Fitting a nanobody to an IclR-type helix-turn-helix domain

A phenylalanine sits on a helix of this target, offering a flat, oily ring amid charged and polar neighbors. The target is an HTH iclR-type domain-containing protein from an unclassified Candidatus Micrarchaeota, and the sequence may be just one domain of it. The binder is a 122-residue nanobody. All structures and effects on binding here were computed, and none has been checked by experiment.

Target: MRCRHLFTTDELYSALQDPEHLRVLLYLREKNPRVPLNELAQLLNKNADETFQITAHLTEKGFIEPVNRGFNLNPRARNALNALLQ

Starting nanobody: QVQLVETGGGLVQAGGSLRLSCAASGNISGINTMGWYRQAPGKQRELVAAIFSNGATLYADSVQGRFTISRDNAKNAVYLQMNSLTPEDTAVYFCNAMRFPSGGSWSTRNYWGQGTQVTVSS

Numbering runs sequentially along each chain, without an antibody numbering scheme. In the starting model, the binder's L47, A50, F52, L58 and M98 surrounded that phenylalanine, the target's F52, while CDR3 reached across to the target's H57 and K61. A script chose the mutations, all in the binder, and each variant was compared with the parent, the best design up to then.

The first variant was S107D, at a CDR3 serine that only grazed the target's H57. With S107D applied, binding was predicted to hold steady, and the parent was kept. The aspartate stayed just as peripheral, apparently with no partner for its charge.

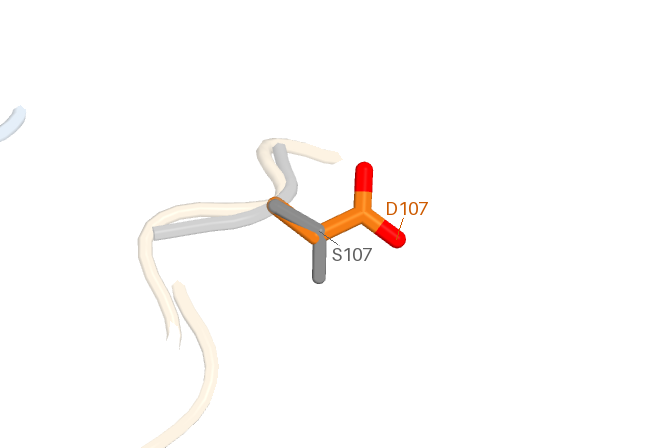
S107D, with no target residue near enough to draw; close-ups show the old side chain in gray, the new one in orange and target residues in blue. The close-ups each come from a single predicted structure, whose polar contacts are dashed; a bond that most other predictions lack is treated as absent in the text.

A56K changed a CDR2 alanine that rested on the target's P66. The mutation was expected to strengthen the complex, and this variant became the parent. The lysine kept the proline contact and formed a salt bridge with the target's E65, although the binder's Y37 lost its hydrogen bond to the target's D49. Reaching an acid beyond the alanine's range probably accounted for the gain.

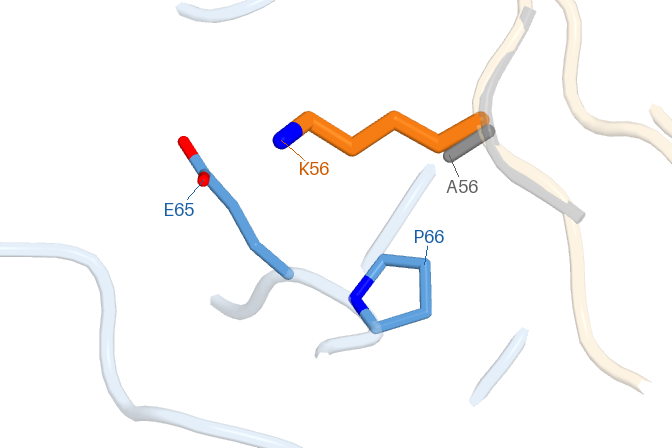
A56K beside the target's E65 and P66.

S107D was then tried on the new parent, where the serine still just brushed the target's H57. In silico, it lowered affinity, and it was dropped. The aspartate gained nothing locally, while backbone hydrogen bonds disappeared between binder T33 and target E60, and between binder W106 and target H57. Those losses may have mattered, but the contacts did not show why they occurred.

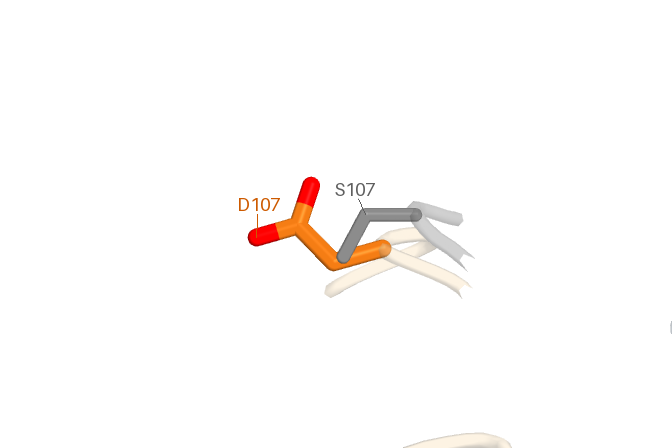
S107D, with no target residue within drawing range.

F100E replaced a CDR3 ring that lay against the target's A56, H57 and E60. On this prediction, it would make binding much weaker, so the parent stayed. No reliable bound arrangement emerged, leaving no new contacts to inspect. Glutamate plausibly gave up the ring's packing while bringing a negative charge close to the target's E60.

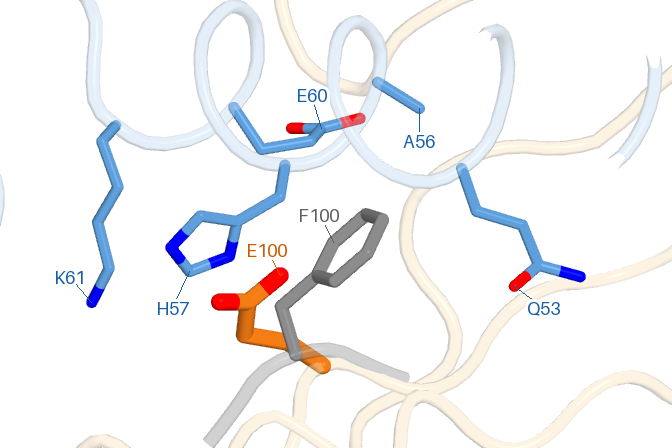
F100E with the target's Q53, A56, H57, E60 and K61.

N32T altered a CDR1 asparagine that leaned on the target's E60. With it applied, binding was presumably maintained, and the parent was unchanged. Threonine made the same contact, suggesting that either small polar residue could serve. The binder's S105 lost a backbone hydrogen bond to the target's K61 at no evident cost.

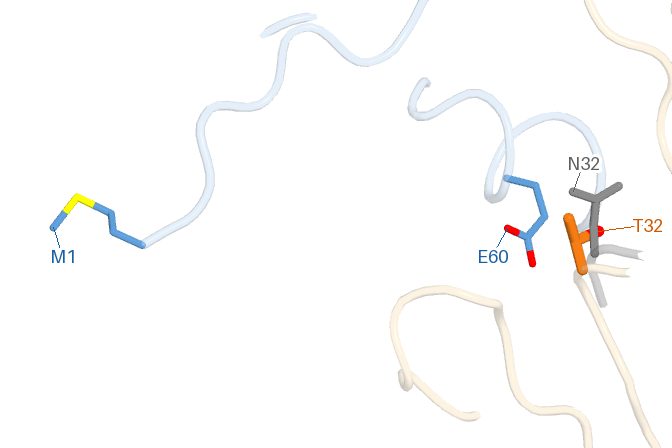
N32T near the target's M1 and E60.

L58Y came next, at a CDR2 leucine that touched the target's F52, R69 and F71. The change was expected to strengthen the complex and was carried forward alongside A56K. Tyrosine stayed against both phenylalanines and traded the R69 contact for one with the target's L37. Its broad ring likely covered this hydrophobic patch more fully than leucine had.

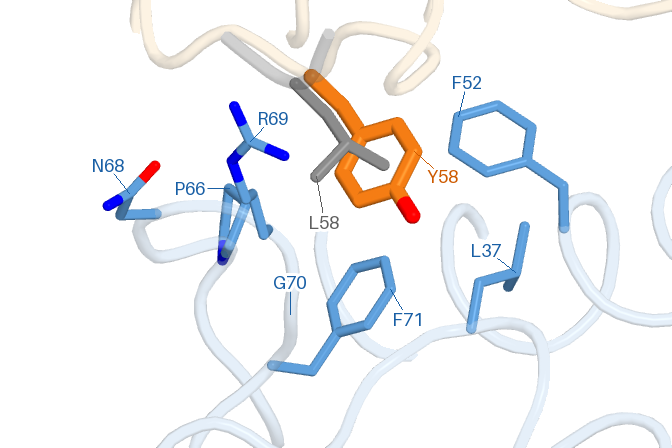
L58Y among the target's L37, F52, P66, N68, R69, G70 and F71.

S107D returned on this parent, the serine again at the fringe of the target's H57. In silico, affinity hardly moved, and the mutation was not kept. The aspartate remained marginal, and a new backbone hydrogen bond from the binder's G103 to the target's E11 brought no clear benefit.

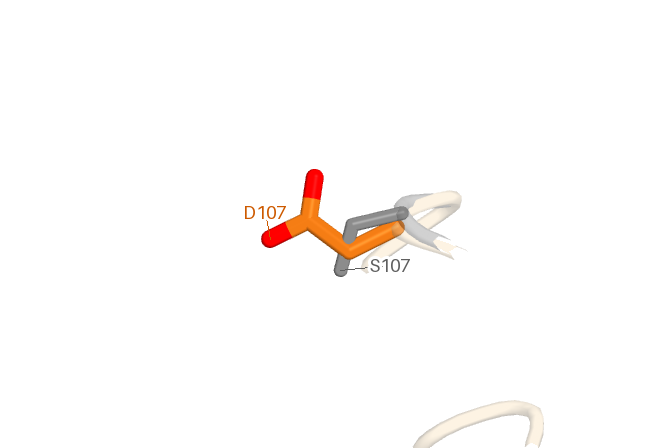
S107D, shown without target residues because none lies close enough.

F100W enlarged the binder ring that rested on the target's A56, H57 and E60. On this prediction, binding would be about the same, so phenylalanine stayed. Tryptophan covered the same residues, suggesting room for either aromatic. Elsewhere, the binder's Q64 left the target's R69, and its P101 and G104 lost backbone hydrogen bonds to the target's K61 and S14, respectively.

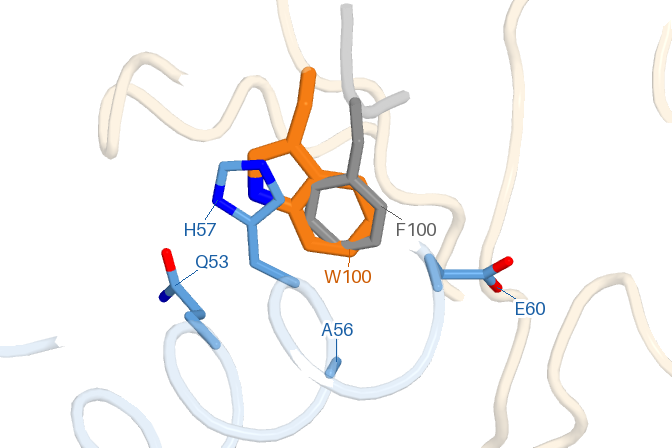
F100W against the target's Q53, A56, H57 and E60.

R109Y changed a CDR3 arginine that had no lasting contact with the target. With R109Y applied, predicted binding was enhanced, and the variant became the parent. The tyrosine made no lasting contact either. The backbone hydrogen bond from binder G103 to target E11 appeared, and the one from binder W106 to target H57 vanished. Since the G103 bond had appeared before without a gain, the contacts did not explain this result. An indirect effect on loop shape is one possibility.

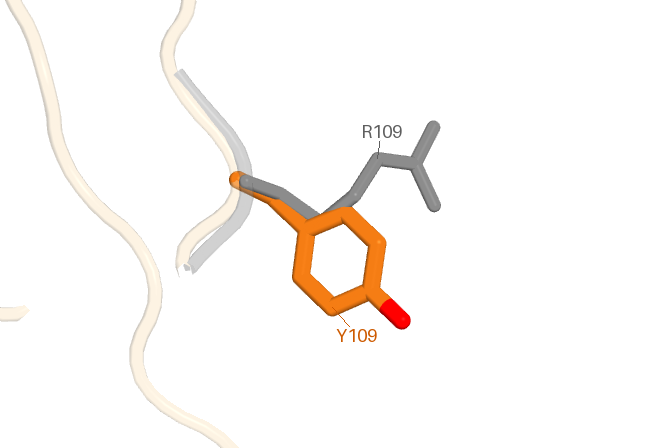
R109Y, with no target residue close enough to appear.

Y58D put an acid in place of the binder tyrosine lying on the target's L37, F52 and F71. It was expected to weaken the complex greatly and was discarded. The model could not place the nanobody with confidence. A short, charged side chain would probably leave the oily patch uncovered, and would be costly to pull out of water.

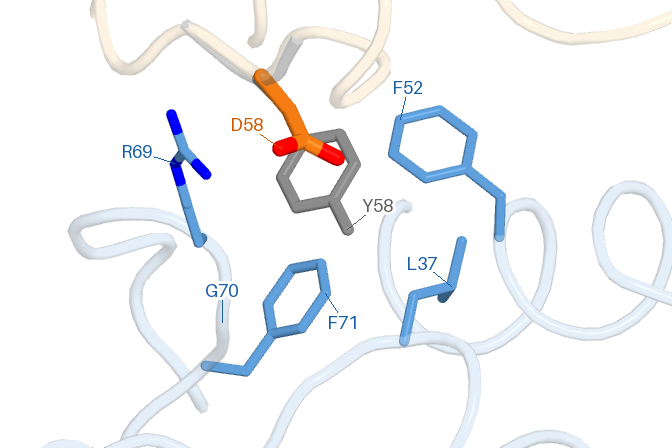
Y58D overlaid on the parent's pose, with the target's L37, F52, R69, G70 and F71.

K56Y swapped out the binder lysine that paired with the target's E65 and rested on its P66. In silico, this reduced affinity, and lysine was retained. Tyrosine touched both residues but could not form the salt bridge. Together with the earlier alanine, this suggested that the position benefited from positive charge more than from bulk.

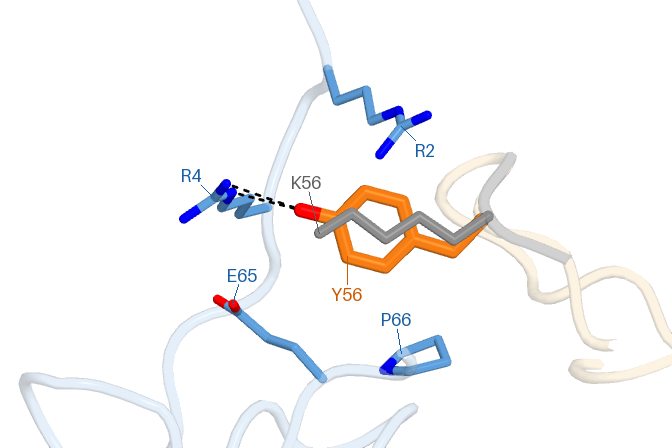
K56Y near the target's R2, R4, E65 and P66.

F52L changed the binder's own F52, a CDR2 ring that contacted the target's F52, A56, T59, E60 and P66. On this prediction, binding would be far weaker, and the parent stood. Leucine held on to only A56 and T59. It was still hydrophobic, but seemingly lacked the reach and flat face needed to span the surface between the target's phenylalanine and proline.

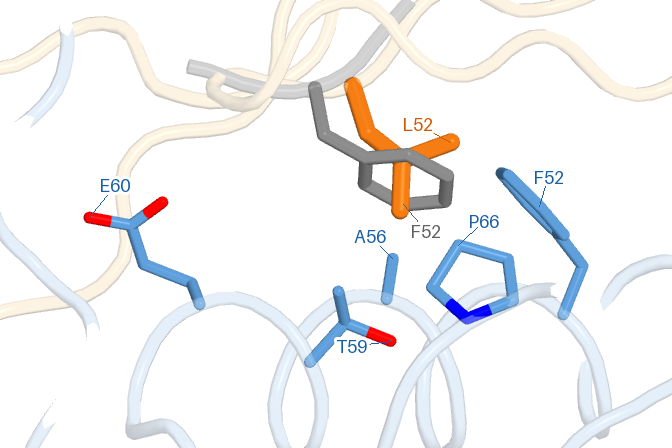
F52L with the target's F52, A56, T59, E60 and P66.

F100S put a small polar residue where the binder's ring met the target's A56, H57 and E60. With F100S applied, modeled binding dropped sharply, and the variant was set aside. Serine scarcely reached H57. The binder's M98 shifted from the target's F52 to A56, its N54 picked up the target's H5, and its P101 and G103 lost backbone hydrogen bonds to the target's K61 and E11, respectively. Because a neutral residue had fared badly, as glutamate had, while tryptophan was tolerated, lost ring packing looked like the common cause.

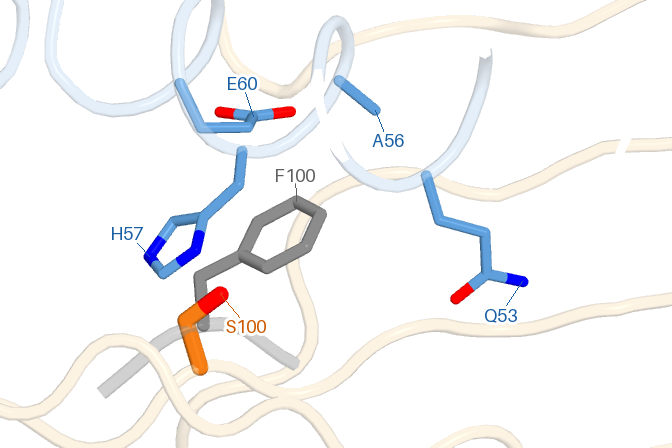
F100S beside the target's Q53, A56, H57 and E60.

Y58R placed a long, positive side chain where the binder's tyrosine covered the target's L37, F52 and F71. This was expected to weaken the complex severely, so tyrosine remained. The prediction gave no trustworthy bound structure. With both charges disfavored, the patch's hydrophobic character seemed the likeliest reason, though the target's nearby R69 might also have repelled arginine.

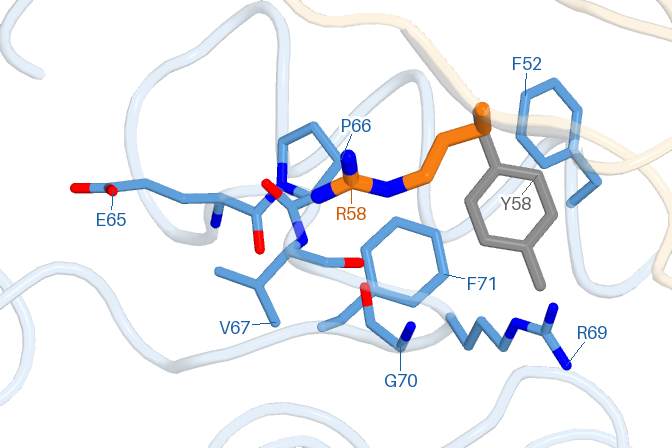
Y58R superimposed on the parent's pose, with the target's F52, E65, P66, V67, R69, G70 and F71.

S102L changed a CDR3 serine that skimmed the target's E11. In silico, affinity was essentially unaltered, and the parent was kept. Leucine came no closer to a firm contact, probably because this charged edge offered it little to pack against.

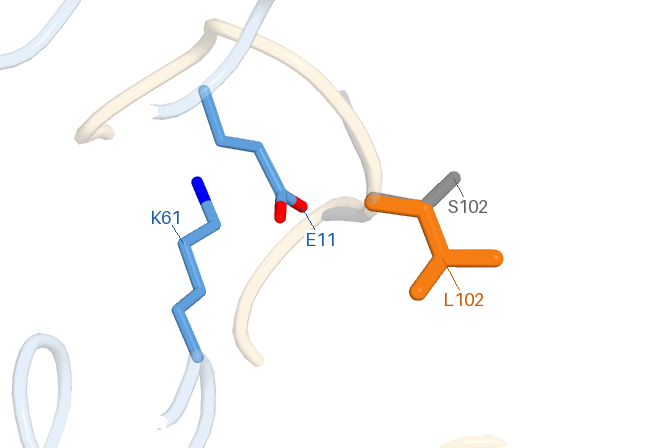
S102L near the target's E11 and K61.

S107Y tried an aromatic at the binder serine bordering the target's H57. On this prediction, binding would be much the same, and serine stayed. Tyrosine also made only glancing contact, although the binder's S105 and W106 gained backbone hydrogen bonds to H57. Here, too, extra bonds along the loop did not translate into a predicted gain.

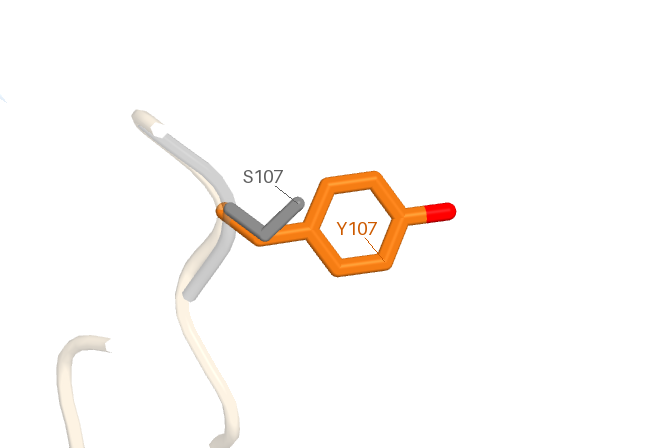
S107Y, with no target residue near enough to be shown.

The best design overall was A56K+L58Y+R109Y. It was predicted to bind far better than the starting nanobody, with a confidently modeled interface.

Final nanobody: QVQLVETGGGLVQAGGSLRLSCAASGNISGINTMGWYRQAPGKQRELVAAIFSNGKTYYADSVQGRFTISRDNAKNAVYLQMNSLTPEDTAVYFCNAMRFPSGGSWSTYNYWGQGTQVTVSS

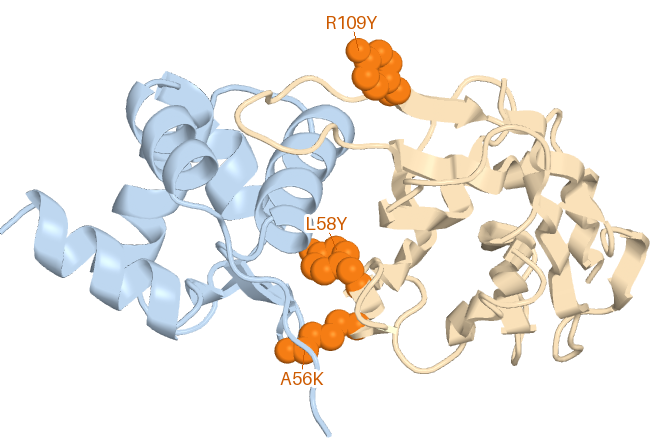
The final complex, with the target in pale blue, the binder in pale orange and the side chains that differ from the start as orange spheres.

For this target, the predictions favor aromatic rings at three binder positions: phenylalanine at 52 across the target's F52, T59 and P66, tyrosine at 58 on its L37, F52 and F71, and phenylalanine or tryptophan at 100 over its A56, H57 and E60. They also favor lysine at binder position 56, paired with the target's E65, and tyrosine at 109, for reasons that remain unclear.

The final model also tucked the binder's W106 among the target's A15, H21, H57, L58 and F63, hydrogen-bonded its T33 and S53 to the target's E60, and paired its R45 with the target's D49, though no variant tested those residues. The substitutions tried at binder positions 32, 102 and 107 offered no predicted gain. What the predictions argue against is charge at 58, a small or acidic residue at 100, shrinking the ring at 52 to leucine, and giving up the positive charge at 56.